# Reading a nanobody interface on TusB, one side chain at a time

The target was TusB, a small subunit of a sulfurtransferase complex from Gammaproteobacteria. The nanobody's site lay mainly near the target's C terminus, where a helix runs through a short loop into the last β-strand.

Target sequence: MATLYQLNAPYKLACCLKLLTATDRLVLIESAVALVVDTHFLKQLPVGLKVFALNDDLQARGLLNACPAAVQAISDTQWVAESLEADRVCSW

Starting nanobody: QLQLVESGGGLVQAGGSMRLSCAASGTISGYIMGWHRQAPGKQRELVAKILFGYTKYDDSVKGRFTISRDNTKNTVYLQMNSLKVEDTAVYYCAADVMTPEGARYWGQGTQVTVSS

Co-folded model of the target and the binder:
């Protein structure tokens, strides 16, 4: 049973890490997309965790081209689809 | 605490149609709303979900059932067409709370019985 966790600020990652498992999914929105340029960010995550960031939020902050291969930039439509596929959604 | 009340269930002949309603005690904007069902001796299973204008259906009901919502009435509907005997179940409305506490609220359920 997979939970989709969405973060809207970078500082919330520390608490969210206590709950994340490899079968969950993480979506970065709003200011949390800044985590894509934090070289320590990906190293903290469970192996196999799928990580997404909203394309529009990345683009608004000039981060789209800095997004690493391990983080998938997704559209609003893709974000809704992931939310519906998950068993539960948890917003931080 | 959000309360959900289902209505519209009953007895219907196979091939018939029925519409279920789920009235919420408060604003449901931003929740993932859904219908689940539990047949006798079976586990409760997802039927349909809706978030904003986007929907997801279990394969067994695609093309026959339609989930919808009315934002002005805080109500979610399930239109069930081409009903089959295997659709017989108690149908439950669900609301997924999108917060760190991550609670799911359930209604009390409404019986749908499809006779051949």
């Amino acid at each position: 049973m997979a939970t989709l966790y969405q973060l809207n600020a970078p500082y919330k990652l520390a608490c969210c890490l206590k709950l994340l498992t490899a079968t969950d999914r993480l979506v970065l929105i709003e200011s949390a997309v800044a985590l894509v340029v934090d070289t320590h960010f990906l190293k903290q995550l469970p192996v196999g965790l799928k990580v997404f960031a909203l394309n529009d939020d990345l683009q608004a902050r000039g981060l789209l081209n800095a997004c690493p291969a391990a983080v998938q930039a997704i559209s609003d439509t893709q974000w809704v689809a992931e939310s519906l596929e998950a068993d539960r959604v948890c917003s931080w | 605490q959000l309360q959900l009340v289902e209505s519209g269930g009953g007895l219907v002949q196979a091939g018939g149609s029925m519409r279920l309603s789920c009235a919420a005690s408060g604003t449901i904007s931003g929740y993932i709303m859904g219908w689940h069902r539990q047949a006798p001796g079976k586990q409760r299973e997802l039927v349909a979900k809706i978030l904003f204008g986007y929907t997801k259906y279990d394969d067994s009901v695609k093309g026959r059932f339609t989930i919808s919502r009315d934002n002005t009435k805080n109500t979610v509907y399930l239109q069930m067409n081409s009903l089959k005997v295997e659709d017989t179940a108690v149908y439950y409305c669900a609301a997924d709370v999108m917060t760190p506490e991550g609670a799911r609220y359930w209604g009390q359920g409404t019986q749908v019985t499809v006779s051949s």

Every structure here was predicted, and each outcome reflects a computed assessment of that interface rather than a measurement. Residues are numbered sequentially along each chain, without an antibody numbering scheme.

In the starting model, CDR2 covered the helix. Binder Leu51, Phe52 and Tyr54 gathered around target Val80, while binder Lys49 and Lys56 made polar contacts near the helix's end. CDR3 followed the loop and strand, and Ile32 of CDR1 rested on target Val89. Each mutant was compared with its parent, the best design up to that point.

## 1. Ile32→Thr

The Ile32→Thr mutant scored below the parent. In CDR1, isoleucine had supplied a hydrophobic partner for Val89 on the target's strand, and with threonine the nanobody could not be placed reliably. Threonine keeps the β-branch but is smaller and carries a hydroxyl, so it probably covered this nonpolar spot less well.

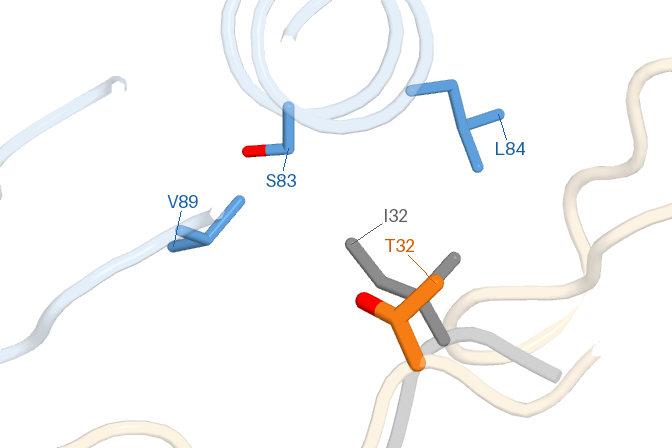
Binder Ile32→Thr beside target Ser83, Leu84 and Val89, with the old side chain in gray, the new one in orange and target residues in blue. These views use one predicted model apiece and draw its polar contacts as dashes; the discussion ignores those that don't recur across predictions.

## 2. Pro100→Ser

Changing Pro100→Ser in CDR3 left predicted affinity about where it was. Proline had lain against target Ser91 and Trp92. Serine kept the Trp92 contact, and both it and binder Thr99 formed main-chain hydrogen bonds with Ser91. The new bonds brought no net benefit, perhaps because they only offset the loss of proline's packing and rigidity, and the parent was retained.

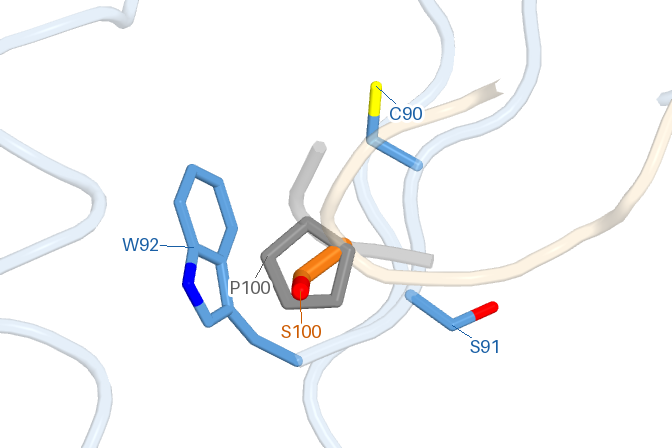
Binder Pro100→Ser with target Cys90, Ser91 and Trp92.

## 3. Pro100→Tyr

Pro100→Tyr also scored level with the parent and was set aside. Like serine, tyrosine touched target Trp92 and bonded backbone to backbone with target Ser91. Elsewhere, binder Arg104 gained a salt bridge to target Asp87. That such different residues fared alike suggests that side-chain identity mattered little here.

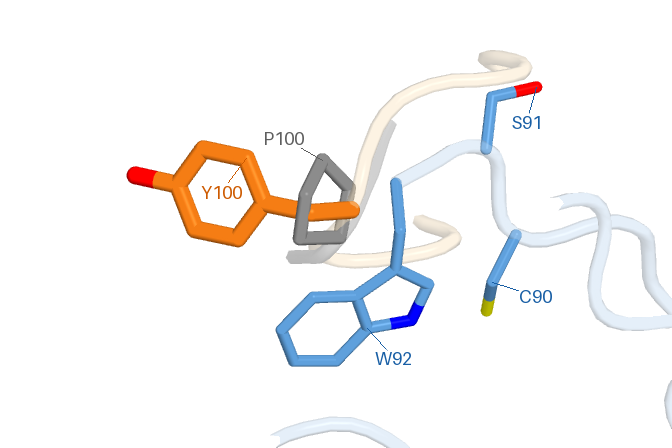
Binder Pro100→Tyr alongside target Cys90, Ser91 and Trp92.

## 4. Tyr54→Gly

With Tyr54→Gly in CDR2, predicted affinity rose, and this mutant became the parent. The tyrosine had leaned on target Val80, whereas glycine only grazed Val80 and Leu84. Binder Phe52 also lost its contact with Val80, while binder Met98 gained a main-chain hydrogen bond with target Ser91.

Less packing on the helix thus accompanied a better result. The ring may have hindered the seating of the rest of the nanobody, or glycine may have let the CDR2 turn adopt a more comfortable conformation.

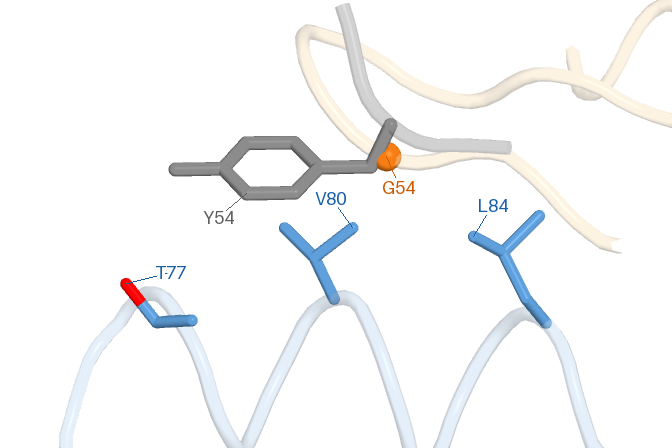
Binder Tyr54→Gly near target Thr77, Val80 and Leu84.

## 5. Leu51→Ile

The CDR2 change Leu51→Ile scored far below the parent. Leucine had spanned target Val80 and Leu84, a turn apart on the helix, and the mutant gave no dependable binding geometry. Since the two isomers share their size and hydrophobic character, shape is the likely cause: isoleucine branches nearer the backbone and presents a different tip.

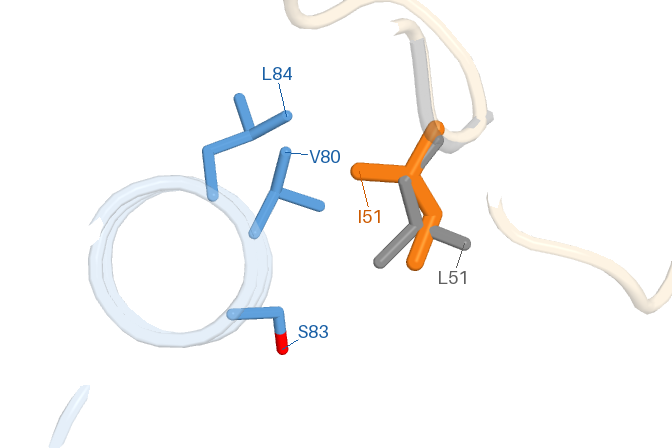
Binder Leu51→Ile with target Val80, Ser83 and Leu84.

## 6. Lys56→Ser

Predicted affinity fell with Lys56→Ser. This CDR2 lysine had lain along target Leu84 and Glu85 and formed a salt bridge with the glutamate. Serine made only glancing contact with Leu84. A short, neutral side chain apparently could replace neither lysine's hydrocarbon stem nor its charged end.

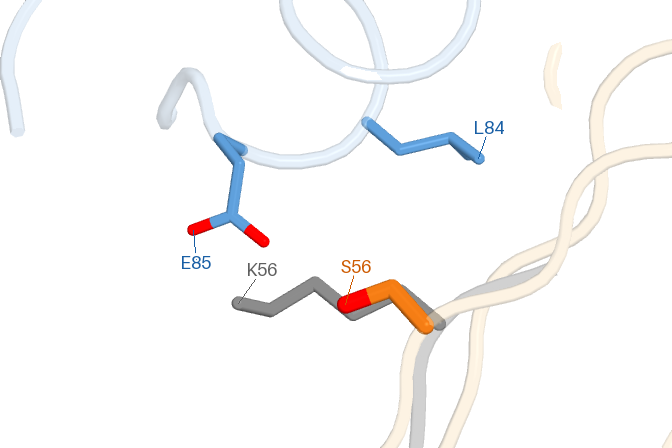
Binder Lys56→Ser next to target Leu84 and Glu85.

## 7. Tyr31→Asn

Tyr31→Asn, in CDR1, scored above the parent and was carried forward alongside Gly54. Neither residue made a persistent contact with the target, and the differences appeared in CDR3. Binder Met98 lost its backbone hydrogen bonding to target Ser91, binder Thr99 took up a main-chain bond with that serine, and the backbone of binder Gly102 bonded to target Arg88. An indirect adjustment of the loops is plausible, but these contacts do not establish why the change helped.

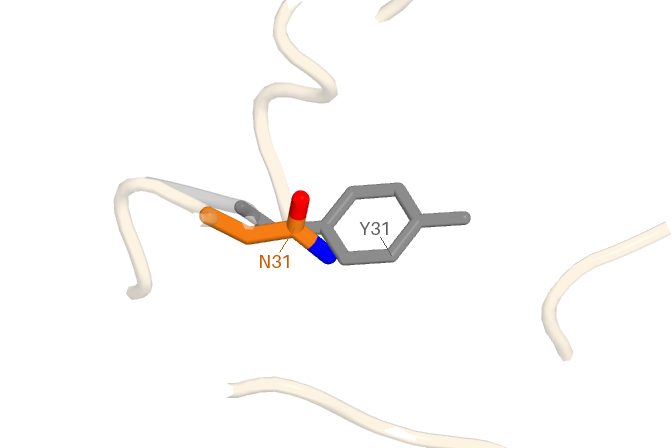
Binder Tyr31→Asn, with no target residue close enough to be drawn.

## 8. Ile50→Phe

On changing Ile50→Phe, predicted affinity fell sharply. This CDR2 isoleucine had scarcely reached target Leu84, yet the mutant could not be docked with confidence. So slight a contact hardly explains the loss. More likely Ile50 supported the nanobody's own structure, and a bulky ring disturbed the neighboring Lys49 and Leu51.

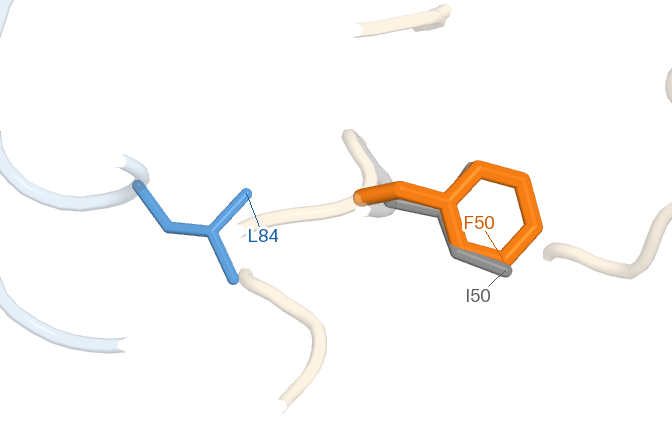
Binder Ile50→Phe near target Leu84, with the mutant superimposed on the parent's pose.

## 9. Leu51→Pro

Leu51→Pro came out far below the parent. Where leucine had covered target Val80 and Leu84, proline yielded no trustworthy arrangement of the complex. It has less reach, lacks a backbone NH and restricts the main chain, so it may have compromised both the hydrophobic contact and the shape of CDR2.

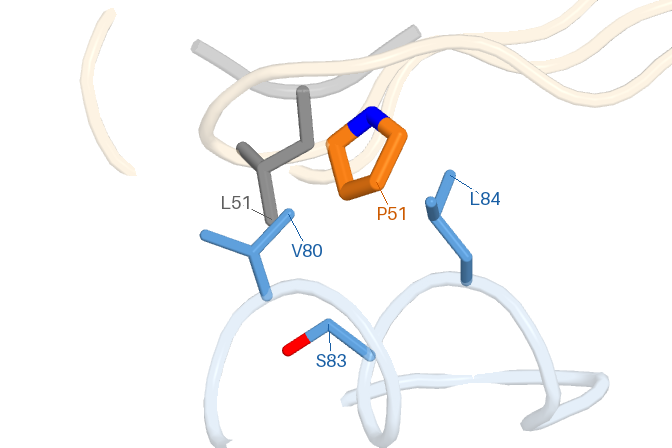
Binder Leu51→Pro beside target Val80, Ser83 and Leu84.

## 10. Gly102→Ala

The Gly102→Ala change in CDR3 brought a large fall in predicted affinity. Glycine's backbone had hydrogen-bonded to target Arg88, and with alanine the nanobody's placement became uncertain. Alanine has the same backbone groups, so the difficulty was probably a lack of room for its methyl or a loop conformation that favors glycine.

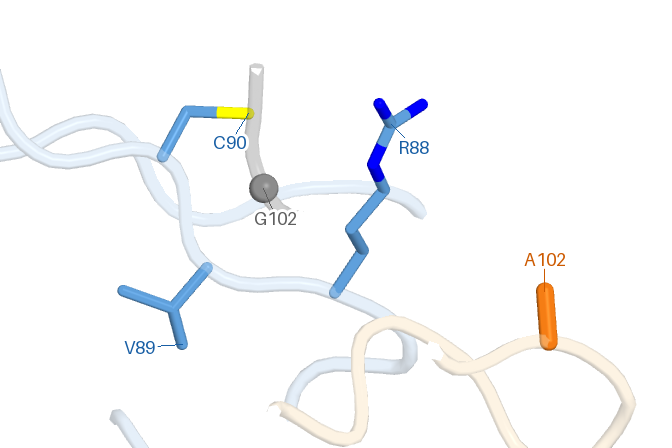
Binder Gly102→Ala, overlaid on the parent's pose, with target Arg88, Val89 and Cys90.

## 11. Gly53→Glu

Gly53→Glu scored about the same as the parent and was not kept. Neither residue engaged the target consistently from this CDR2 position. Unlike Gly102, this glycine could give way to a long, charged side chain, presumably because it faced solvent.

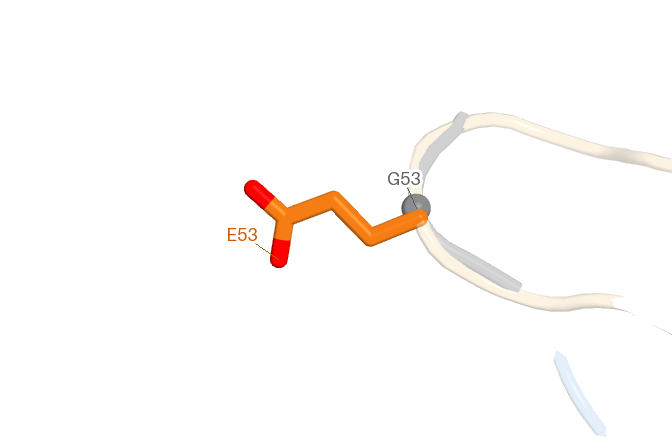
Binder Gly53→Glu, with no target residue near enough to show.

## 12. Gly54→Tyr

The reversion Gly54→Tyr, now made with Asn31 present, scored far below the parent. Glycine had only brushed target Val80 and Leu84, while tyrosine pressed against target Thr77 and Val80 and hydrogen-bonded to Thr77. The comparison favored glycine in both directions, although tyrosine touched more of the target. Those contacts may have carried a cost in loop strain or overall fit.

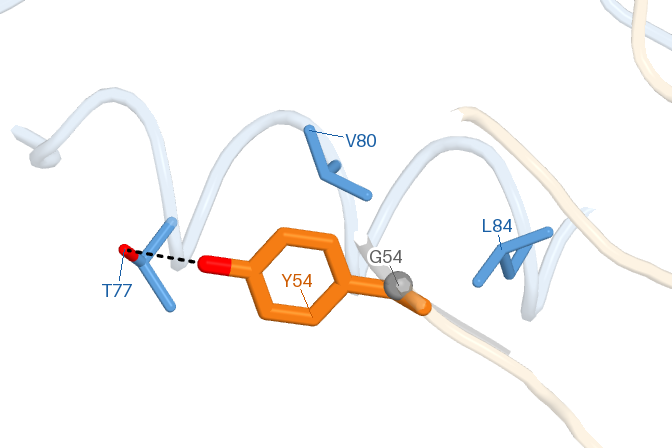
Binder Gly54→Tyr with target Thr77, Val80 and Leu84.

## 13. Ser29→Phe

Predicted affinity was essentially unchanged by Ser29→Phe, so serine stayed. This CDR1 position had no lasting contact with the target before or after. The added hydrophobic surface seems to have found nothing on TusB to bury itself against.

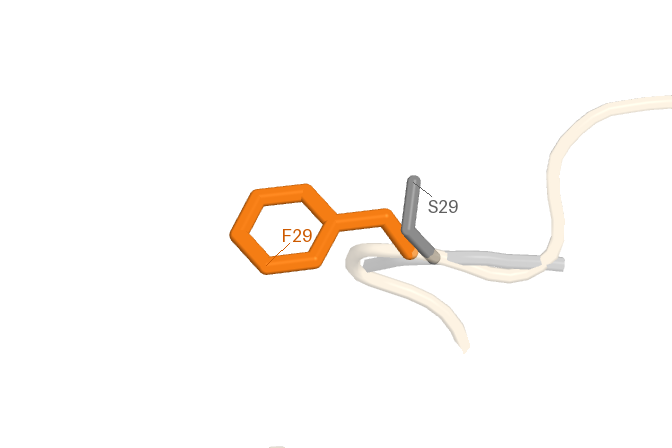
Binder Ser29→Phe, with no target residue within drawing distance.

## 14. Gly102→Thr

With Gly102→Thr, predicted affinity fell steeply. The parent's backbone hydrogen bond to target Arg88 gave way to a model too uncertain to interpret. As both alanine and the larger, polar threonine fared badly, the simplest reading is that this part of CDR3 accommodated a side chain poorly.

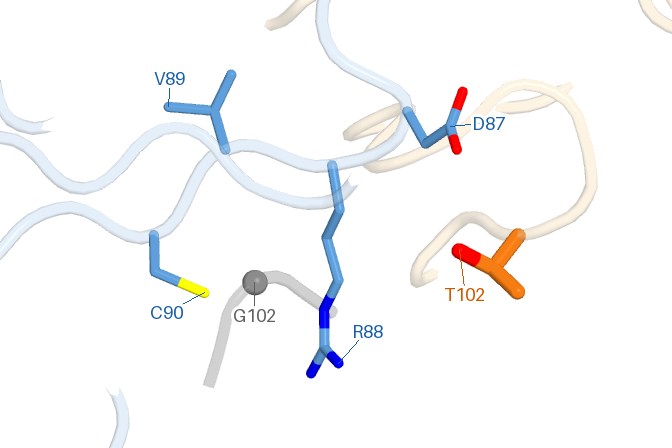
Binder Gly102→Thr alongside target Asp87, Arg88, Val89 and Cys90.

## 15. Met98→Trp

Met98→Trp in CDR3 scored above the parent and replaced it. Methionine had packed only against target Val89. Tryptophan kept that contact and extended to target Leu4, Gln6 and Ser91 on the strands and Trp79 and Ser83 on the helix, while binder Pro100 lost its packing against Ser91.

The broad, rigid indole appears to have filled the space between helix and sheet. It suits such a mixed surface, offering a large nonpolar face while tolerating polar neighbors at its edge.

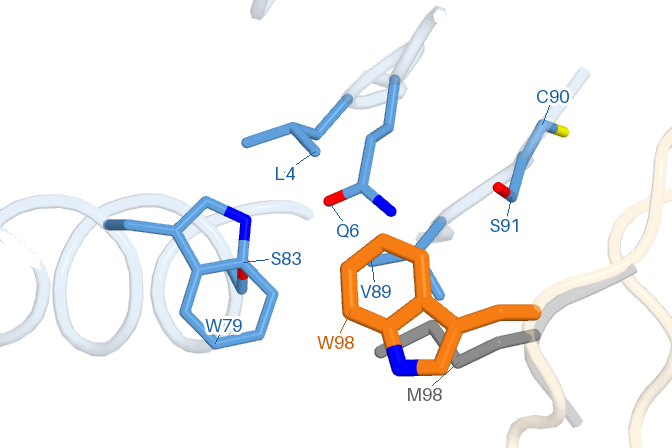
Binder Met98→Trp among target Leu4, Gln6, Trp79, Ser83, Val89, Cys90 and Ser91.

## 16. Ile32→Leu

Ile32→Leu scored far below the new parent. Isoleucine had been touching target Ser83 and Val89, and leucine kept Val89 but exchanged Ser83 for Leu84. The effect spread: binder Leu51 and Trp98 both lost target Trp79, and Trp98 also lost Ser83. Together with the threonine result, this suggests that position 32 needed both hydrophobicity and isoleucine's particular shape to seat its neighbors.

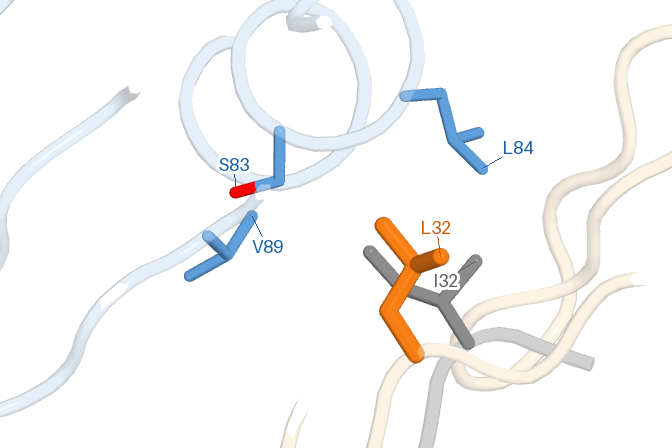
Binder Ile32→Leu with target Ser83, Leu84 and Val89.

## 17. Leu51→Tyr

The Leu51→Tyr mutant showed a large fall in predicted affinity. In this parent, leucine contacted target Trp79, Val80 and Leu84. Tyrosine retained Val80 and Leu84 but met Ser83 in place of Trp79, and binder Trp98 lost its own contact with Ser83. The larger ring may have crowded the cluster. With isoleucine and proline also disfavored, the position seemed closely fitted to leucine.

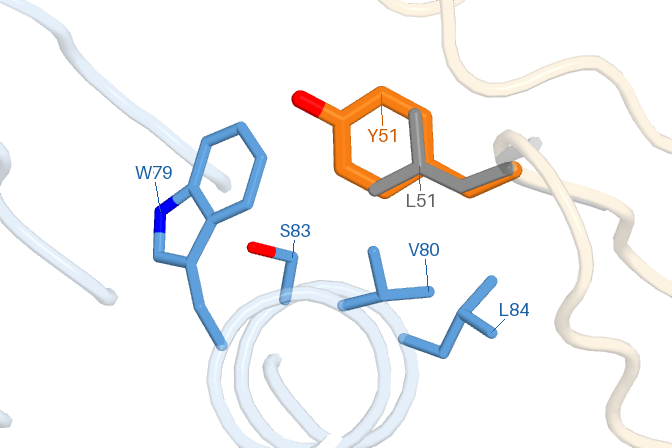
Binder Leu51→Tyr against target Trp79, Val80, Ser83 and Leu84.

## 18. Trp98→Leu

Trp98→Leu scored far below the parent. Of the wide surface that tryptophan had covered across helix and sheet, leucine reached only target Val89. Binder Ile32 also lost target Ser83, and binder Leu51 lost target Trp79. Like methionine, leucine is hydrophobic, so the indole's advantage probably lay in its size and flat shape.

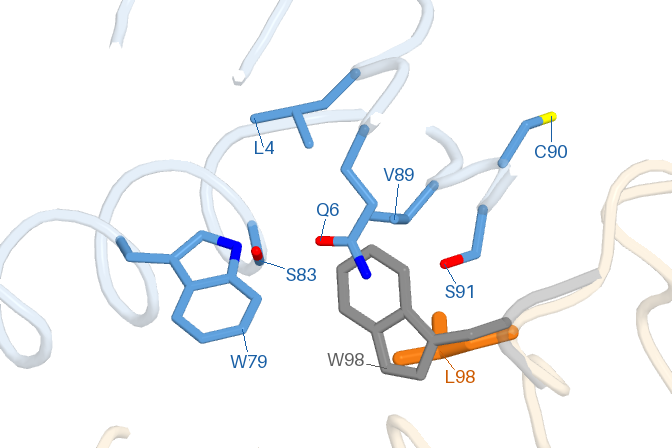
Binder Trp98→Leu amid target Leu4, Gln6, Trp79, Ser83, Val89, Cys90 and Ser91.

## The final design and what TusB asks of a binder

The best design was mutant 15, carrying Tyr31→Asn/Tyr54→Gly/Met98→Trp. It scored far above the starting nanobody, and its interface was predicted with confidence.

Final nanobody: QLQLVESGGGLVQAGGSMRLSCAASGTISGNIMGWHRQAPGKQRELVAKILFGGTKYDDSVKGRFTISRDNTKNTVYLQMNSLKVEDTAVYYCAADVWTPEGARYWGQGTQVTVSS

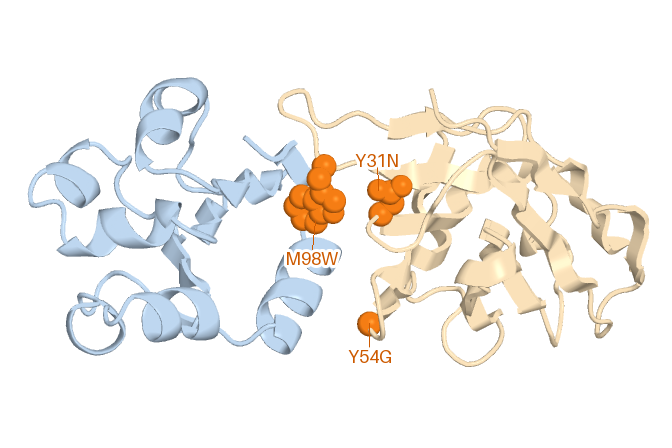
The whole final complex, with the target in pale blue, the binder in pale orange and the side chains that differ from the start as orange spheres.

The predictions favor a closely fitted hydrophobic cluster where the target's helix meets its sheet. Binder Trp98 bridged the two, Ile32 covered target Ser83 and Val89, and Leu51 lay across target Trp79, Val80 and Leu84. Shape appeared critical, since even swapping leucine and isoleucine was costly at positions 32 and 51. Binder Phe52 also rested on Trp79 and Val80 in the final model, though it was never varied.

Around that cluster, the models favor a long, positive side chain at binder position 56, paired with target Glu85. The other polar contacts involved the main chain. Binder Thr99 and Gly102 used their backbones to bond with target Ser91 and Arg88, respectively. Binder Lys49 bonded to the backbone of target Leu84 and Ala86, and binder Arg104 to that of target Asp87, although neither was tested by substitution.

The predictions also favor glycine at binder positions 54 and 102 and, for less clear reasons, asparagine over tyrosine at 31. They argue against tyrosine at 54, phenylalanine at 50 and a smaller side chain at 98, while the changes tried at 29, 53 and 100 made little difference. Extra contacts at the rim did not reliably help, and the best modelled binding came with the central cluster filled and its neighbors' shapes preserved.